Scientist: The target is a putative Se/S carrier protein-like domain-containing protein from Clostridia, possibly a single domain of it: MEKIQHYVLFPNHDNGMRLYNELKKLGVWAVIAPTPRSASKCCGISLMIKEEDIEAVQDCVSEHGIEILKIAAVEKDLNPHRDRYC

The starting nanobody is: QVQLVESGGGLVQPGGSLRLSCAASGFPSTRFRLYTMGWFRQAPGQGLEAVAAISGYGGGTYYADSVKGRFTISRDNSKNTLYLQMNSLRAEDTAVYYCAAVPMRRDFTPDNVAYWGQGTLVTVSS

Folding the sequences together gives this model.
Amino acid sequence: MEKIQHYVLFPNHDNGMRLYNELKKLGVWAVIAPTPRSASKCCGISLMIKEEDIEAVQDCVSEHGIEILKIAAVEKDLNPHRDRYC
Amino acid sequence: QVQLVESGGGLVQPGGSLRLSCAASGFPSTRFRLYTMGWFRQAPGQGLEAVAAISGYGGGTYYADSVKGRFTISRDNSKNTLYLQMNSLRAEDTAVYYCAAVPMRRDFTPDNVAYWGQGTLVTVSS
């Protein structure tokens, strides 16, 4: 069981969709997901990515001029009764 | 535009060595790393064969069984350059060798190649 899930956070929906589409072209696994509350106090969507792909995702962001806020590391399933997502 | 240019081909005797290079230009900053780089070859009258490939991240490599132990693939991401060291060459290695770039998480097959080089001829003959 993975203990940590990585999320790419965005200032707006357009940057999120741009990164998603570029990663799809590369075949890189990415899943559109609600931003977890532990990673941001505001509601929004994010991209779940694999730890092994972080460097490639960062290179992709840089290459395509995509704006991100950060890549957040979030612990999985440690507190099942807490609201974990917006 | 992205351009892949091979060099280093030529005529060599059996048992000899050659080193192929592939220079990539037109890749923005970090884009070269986002591609699995490698070589296909096509012998006269034959289809394309994947020879060797190398990841931009983590250094994973692939070699066709026919070349394992004789060929070594490498890349220099700072120079956007791919190399193939070919040792102990045999007549069966005679082919046109093509540099190819495949998106990093796609299989290294001709159908997934995003950019092709023009090819360099390697002839292994007495």
């Amino acid at each position: 069981m993975e203990k940590i899930q990585h999320y790419v956070l965005f200032p707006n929906h357009d940057n999120g969709m741009r990164l998603y589409n570029e990663l799809k072209k590369l075949g890189v696994w990415a899943v559109i997901a609600p931003t977890p509350r532990s990673a941001s106090k505001c509601c929004g969507i994010s991209l779940m990515i694999k730890e092994e792909d972080i460097e490639a995702v960062q290179d992709c962001v840089s290459e395509h001029g995509i704006e991100i806020l950060k890549i957040a590391a979030v612990e999985k399933d440690l507190n099942p009764h807490r609201d974990r997502y917006c | 535009q992205v351009q892949l240019v091979e060099s280093g081909g030529g005529l060599v005797q059996p048992g000899g060595s050659l080193r192929l290079s592939c220079a990539a230009s037109g890749f923005p900053s970090t884009r070269f790393r986002l591609y699995t780089m490698g070589w296909f070859r096509q012998a006269p009258g034959q289809g394309l064969e994947a020879v060797a490939a190398i990841s931009g991240y983590g250094g994973g490599t692939y070699y066709a069984d026919s070349v394992k132990g004789r060929f070594t693939i490498s890349r220099d991401n700072s120079k956007n350059t791919l190399y193939l060291q070919m040792n102990s060459l045999r007549a069966e290695d005679t082919a046109v060798y093509y540099c190819a770039a495949v998106p990093m998480r796609r299989d290294f097959t001709p159908d997934n190649v995003a950019y092709w080089g023009q090819g360099t001829l390697v002839t292994v003959s007495s």

Where do they meet?

Colleague: On a largely helical site with an acidic stretch. Every structure and outcome here reflects a prediction model's view, not an experiment. Numbering is sequential along each chain, not an antibody scheme.

In the binder's CDR1, T30 and R31 hydrogen-bond to target E63, R33 forms salt bridges with E55 and D59, and L34 rests against L26 and A56. CDR2's Y57 lies over target E55, A56 and D59, hydrogen-bonding to D59. In CDR3, P103 touches target L26, M104 meets V28 and A56, and R106 hydrogen-bonds to K24's backbone. Binder R105 pairs backbones with target L26, covers G27 and V28, and forms salt bridges with E52 and D53.

Scientist: What happens with R31W and R106L in the binder?

Colleague: This variant ranks higher and becomes the best design so far. W31 keeps the backbone hydrogen bond to target E63, while L106 gives up the bond to K24 and only grazes K25, L26 and G27. These contacts don't explain the gain.

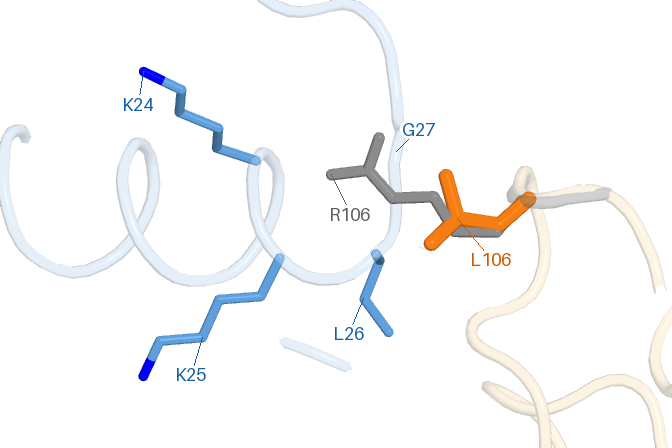
R106L beside target K24 to G27, with the old side chain gray, the new one orange and target residues blue. Here and below, any dashes link polar atoms that lie close in one sampled model; a bond that most other predictions lack is treated as absent in the text.

Scientist: And adding Y57H and R105N?

Colleague: That is a large predicted loss. No reliable pose emerges. Both side chains are shorter, so histidine may miss target D59, and neutral asparagine cannot replace the salt bridges to E52 and D53.

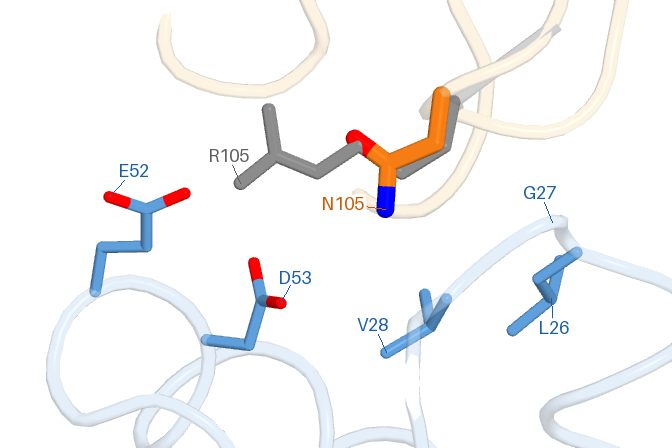
R105N laid onto the earlier pose, near target L26, E52 and D53.

Scientist: How about M104L with R105A?

Colleague: It ranks far lower, and its placement is uncertain. Leucine preserves hydrophobic character near target V28 and A56, whereas alanine removes arginine's charge and reach. R105A is the likelier cause, though it isn't isolated.

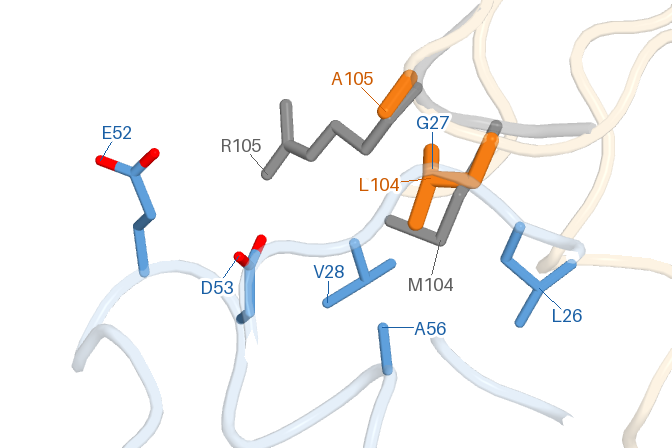
R105A and M104L on the earlier pose, with target V28, E52, D53 and A56.

Scientist: What do R33K, Y57K and P103S do together?

Colleague: They are expected to reduce affinity sharply. Without a dependable pose, I can only infer why: lysine may reproduce neither R33's bridges to target E55 and D59 nor Y57's ring packing, and serine offers target L26 less nonpolar surface than proline.

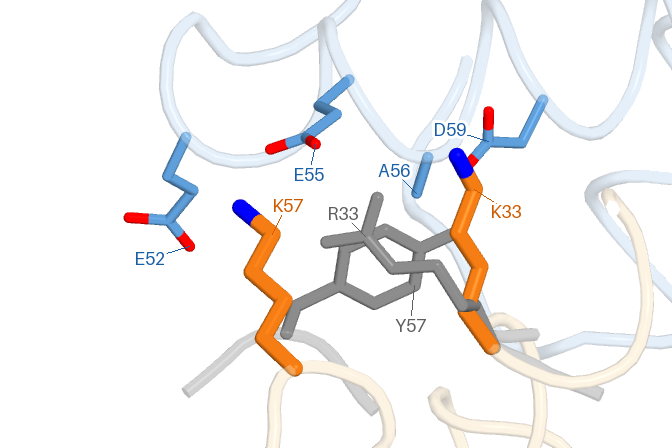
Y57K and R33K on the earlier pose, beside target E55, A56 and D59.

Scientist: And P28S, M104L and L106R?

Colleague: This variant is superior by the score, so all three carry forward alongside W31. In CDR1, S28 hydrogen-bonds to target E63 where proline only leaned on it, though binder T30 loses its own bond there. L104 brushes target L26, V28 and A56, a lighter touch than methionine's. The restored R106 bonds to the backbones of K24 and K25 and rests on G27. The added polar contacts may help, but the credit is shared.

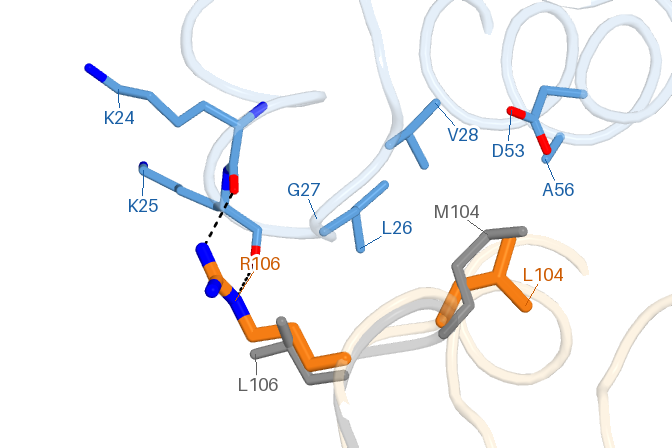
L106R and M104L with target K24 to V28 and A56.

Scientist: From there, what about T30N and R105F?

Colleague: The pair ranks far lower, with no trustworthy pose. T30 sits against target D59, and R105 at this stage bridges to D53. Phenylalanine supplies bulk but no positive charge, which may be the problem.

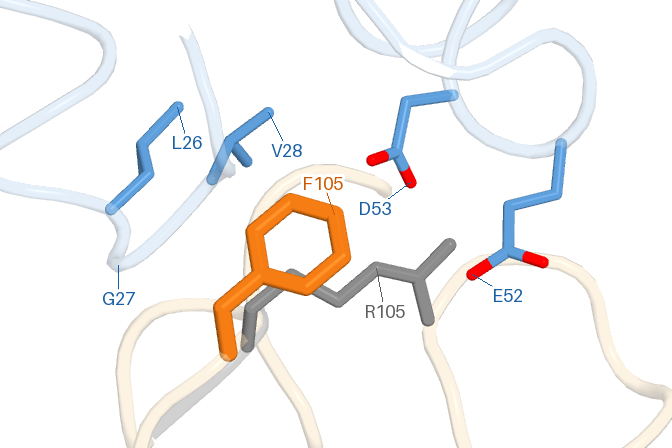
R105F overlaid on the earlier pose, near target L26, V28 and D53.

Scientist: Suppose both become isoleucine, T30I and R105I?

Colleague: Again a large predicted loss, and the new contacts are unresolved. Isoleucine keeps threonine's branched shape beside target D59, but at 105 it cannot form the salt bridge to D53.

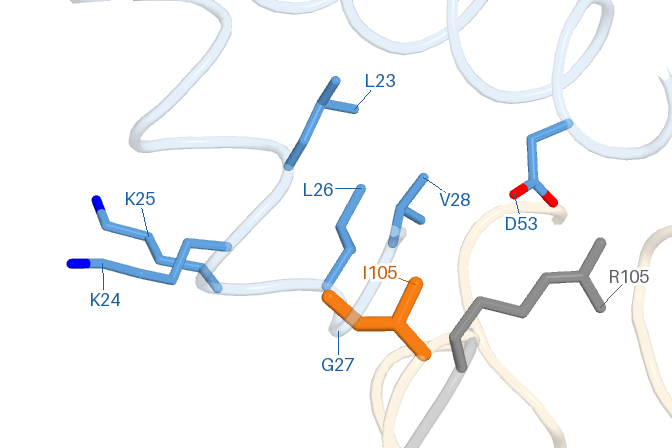
R105I on the earlier pose, with target L26, G27, V28 and D53.

Scientist: What of L34F, R105F and R106T?

Colleague: That variant is far inferior by the score and cannot be placed reliably. It enlarges L34, which nestles among target L26, A56, D59 and C60, and removes the arginines that reach D53 and the K24 and K25 backbones. Any of these could contribute.

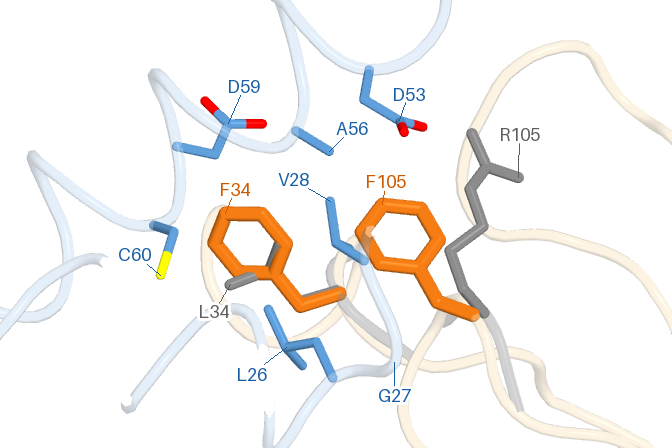
R105F and L34F on the earlier pose, beside target L26, D53, D59 and C60.

Scientist: How do S28D, L34D and R106Q fare?

Colleague: They rank far lower, without a settled pose. Two new carboxylates near target E63 and D59 would plausibly be repelled, and one replaces a hydrophobic contact. Glutamine may also fall short of the backbone that R106 reaches.

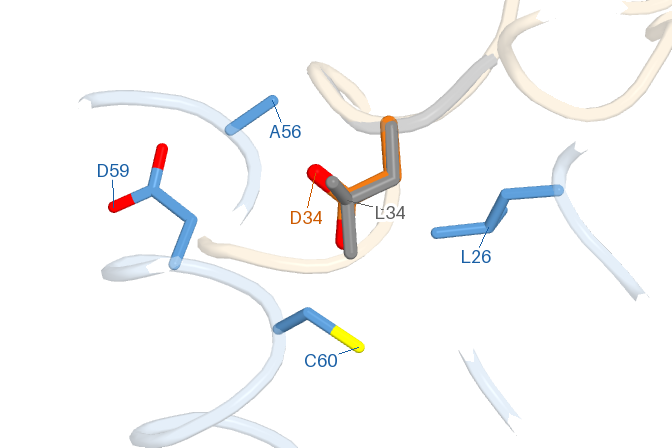
L34D on the earlier pose, among target L26, A56, D59 and C60.

Scientist: And S28I, L34T and Y57P?

Colleague: They are expected to reduce affinity greatly. The geometry is uncertain, but isoleucine and proline lack the hydroxyls that bond to target E63 and D59, and threonine probably covers less of L26 and C60 than leucine does.

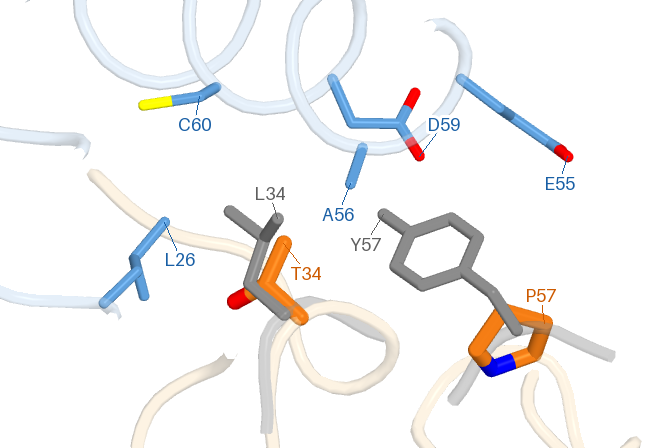
L34T and Y57P on the earlier pose, with target L26, E55, D59 and C60.

Scientist: What about T30V with Y57N?

Colleague: It is a large predicted loss. V30 sits against target D59 just as threonine does. N57, however, makes no lasting contact, giving up tyrosine's packing on E55, A56 and D59 and its hydrogen bond. That points to Y57N as the likely cause.

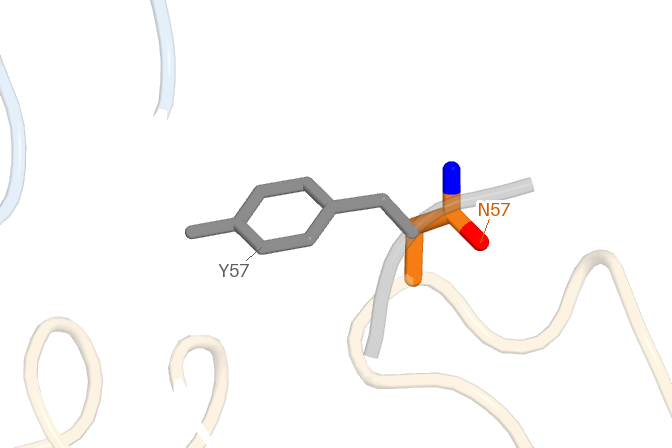
Y57N with the old binder laid onto the new pose, and no target residue near enough to draw.

Scientist: And L34F paired with R105A?

Colleague: This ranks far lower, with no clear docking arrangement. Alanine cannot reach target D53. Both variants carrying F34 up to here also remove R105, so the ring's own effect near target L26 and C60 can't be read from them.

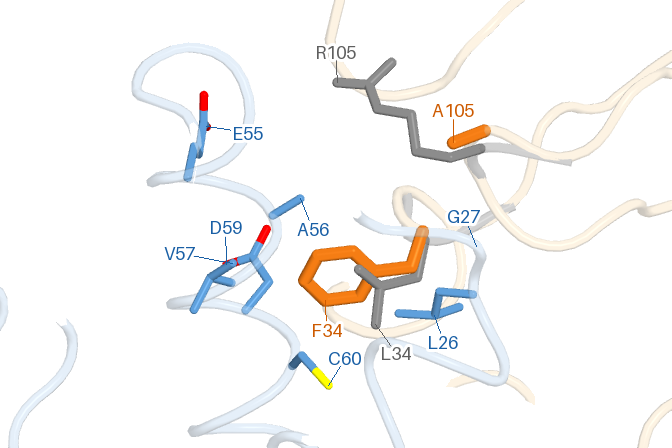
L34F and R105A on the earlier pose, near target L26, G27, D59 and C60.

Scientist: What do L104A and R105A give?

Colleague: A variant far inferior by the score, whose contacts can't be assigned. L104 touches the target only lightly, so I suspect the greater cost is losing R105's side chain across G27, V28 and D53.

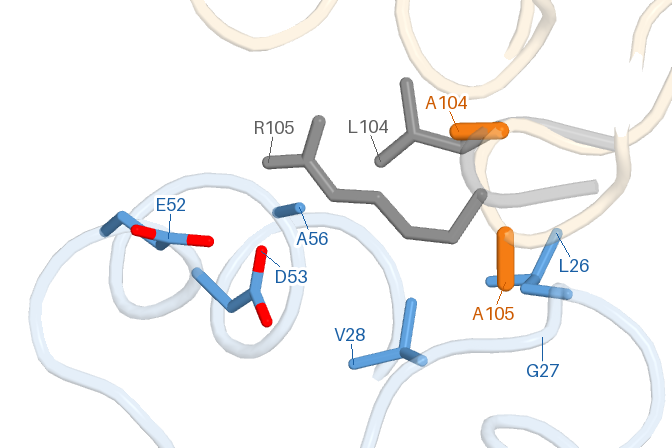
R105A and L104A on the earlier pose, beside target G27, V28, D53 and A56.

Scientist: How about W31Y, Y57W and R105A?

Colleague: Another large predicted loss, with no credible pose. The aromatic swaps alter the ring against target E63 and remove the hydroxyl that bonds to D59, but their effects can't be separated from losing R105.

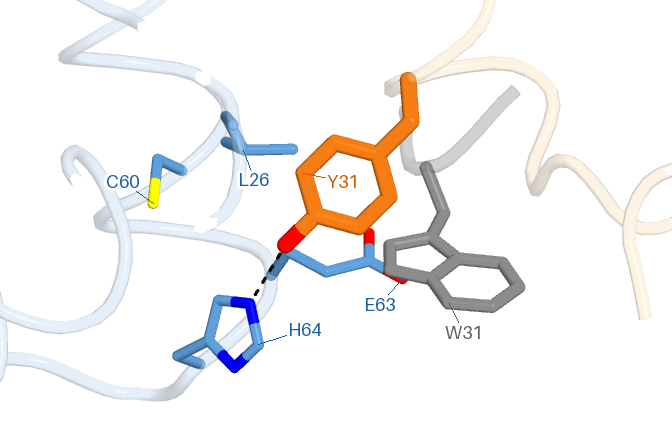
W31Y with target L26, C60, E63 and H64.

Scientist: And W31N with P103M?

Colleague: The variant ranks far lower and has no reliable placement, even with R105 intact. Asparagine offers target E63 less surface than tryptophan, while replacing the proline against L26 may loosen CDR3 or crowd the site.

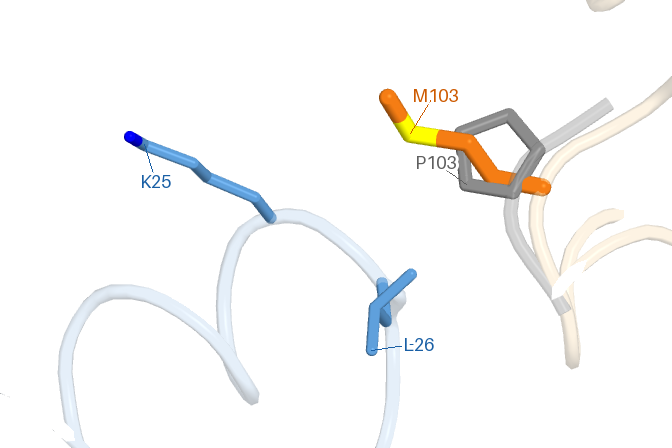
P103M beside target K25 and L26.

Scientist: What happens with L34Y, R105K and R106Y?

Colleague: They are expected to reduce affinity substantially. Y34 gains a hydrogen bond to target D59 but leaves L26 and C60. K105 touches L26 and G27, yet loses the backbone pairing and the D53 salt bridge. Y106 keeps the bond to K24 but not K25. Elsewhere, binder S28 and W31 gain contacts, while Y57 loses its hold on target E55 and A56 and its bond to D59. The interface seems to shift, and a positive charge at 105 isn't enough in this combination.

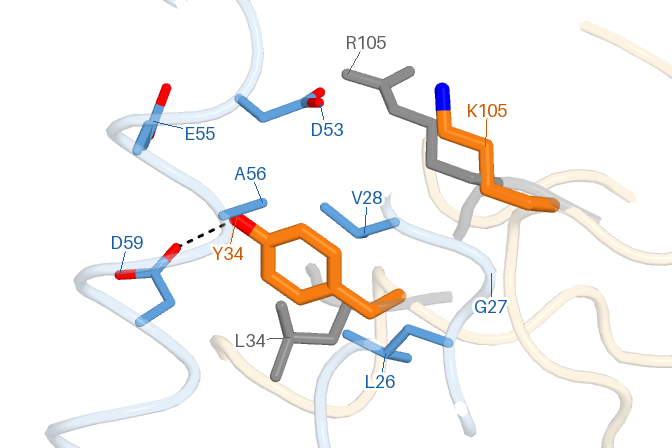
L34Y and R105K with target L26, G27, D53, A56 and D59.

Scientist: What about W31R and L34F?

Colleague: That is a predicted gain, giving a new best design so far. Where tryptophan only lay against target E63, R31 forms salt bridges with both D59 and E63. F34 retains L26, D59 and C60, trading A56 for E63. Binder L104 gains a backbone-to-backbone bond with target L26, although the S28 bond to E63, T30's contact with D59 and the R106 bond to K25 disappear. Better charge matching and a broader hydrophobic ring may both contribute.

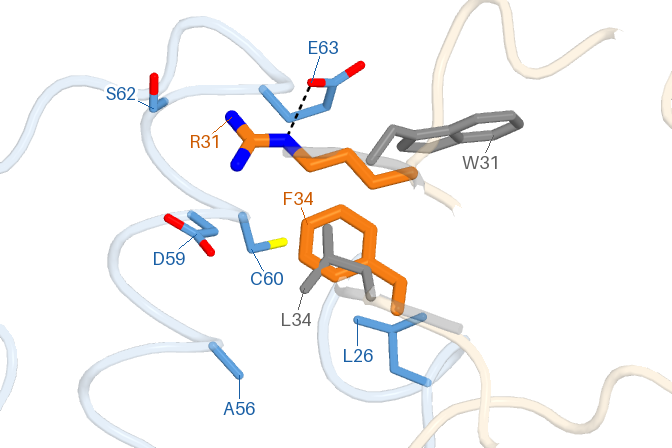
L34F and W31R against target L26, D59, C60 and E63.

Scientist: And R31K with R105N on that design?

Colleague: It is far inferior by the score, with no convincing pose. Lysine may not span target D59 and E63 as arginine's broad guanidinium group does, and asparagine forfeits the salt bridge to D53.

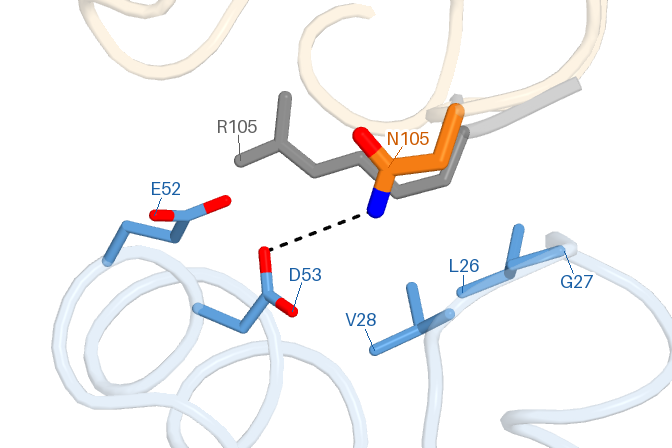
R105N near target L26, G27, V28 and D53.

Scientist: Which design is best overall?

Colleague: The one reached through W31R and L34F. It ranks far higher than the start and has a confidently predicted interface. Since positions 31 and 106 return to arginine, its net substitutions are P28S, L34F and M104L: QVQLVESGGGLVQPGGSLRLSCAASGFSSTRFRFYTMGWFRQAPGQGLEAVAAISGYGGGTYYADSVKGRFTISRDNSKNTLYLQMNSLRAEDTAVYYCAAVPLRRDFTPDNVAYWGQGTLVTVSS

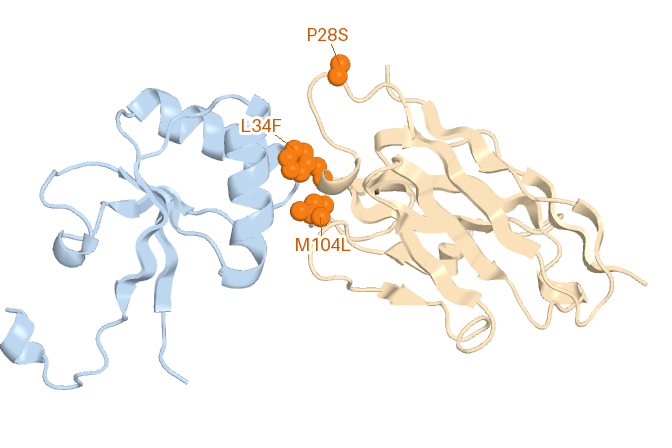
The whole final complex, with the target pale blue, the binder pale orange and side chains differing from the start as orange spheres.

Scientist: So what does this target want from a binder?

Colleague: The predictions favor arginines facing its acidic residues, around a nonpolar center. Binder R31 pairs with target D59 and E63, R33 with E55, and R105 with D53. Binder position 34 suits a hydrophobic side chain against target L26 and C60, with phenylalanine in the best combination, and position 57 suits tyrosine, which both covers the helix and hydrogen-bonds to D59. In CDR3, P103 rests on target L26, the backbones of L104 and R105 bond to that same residue, and R106 reaches K24's backbone.

The predictions disfavor replacing R105, Y57 or P103, or putting an acidic or polar residue at 34. Every such variant ranks far lower, though each carries other substitutions too, so these are patterns rather than isolated effects. Binder positions 28, 31, 104 and 106 show more room for change.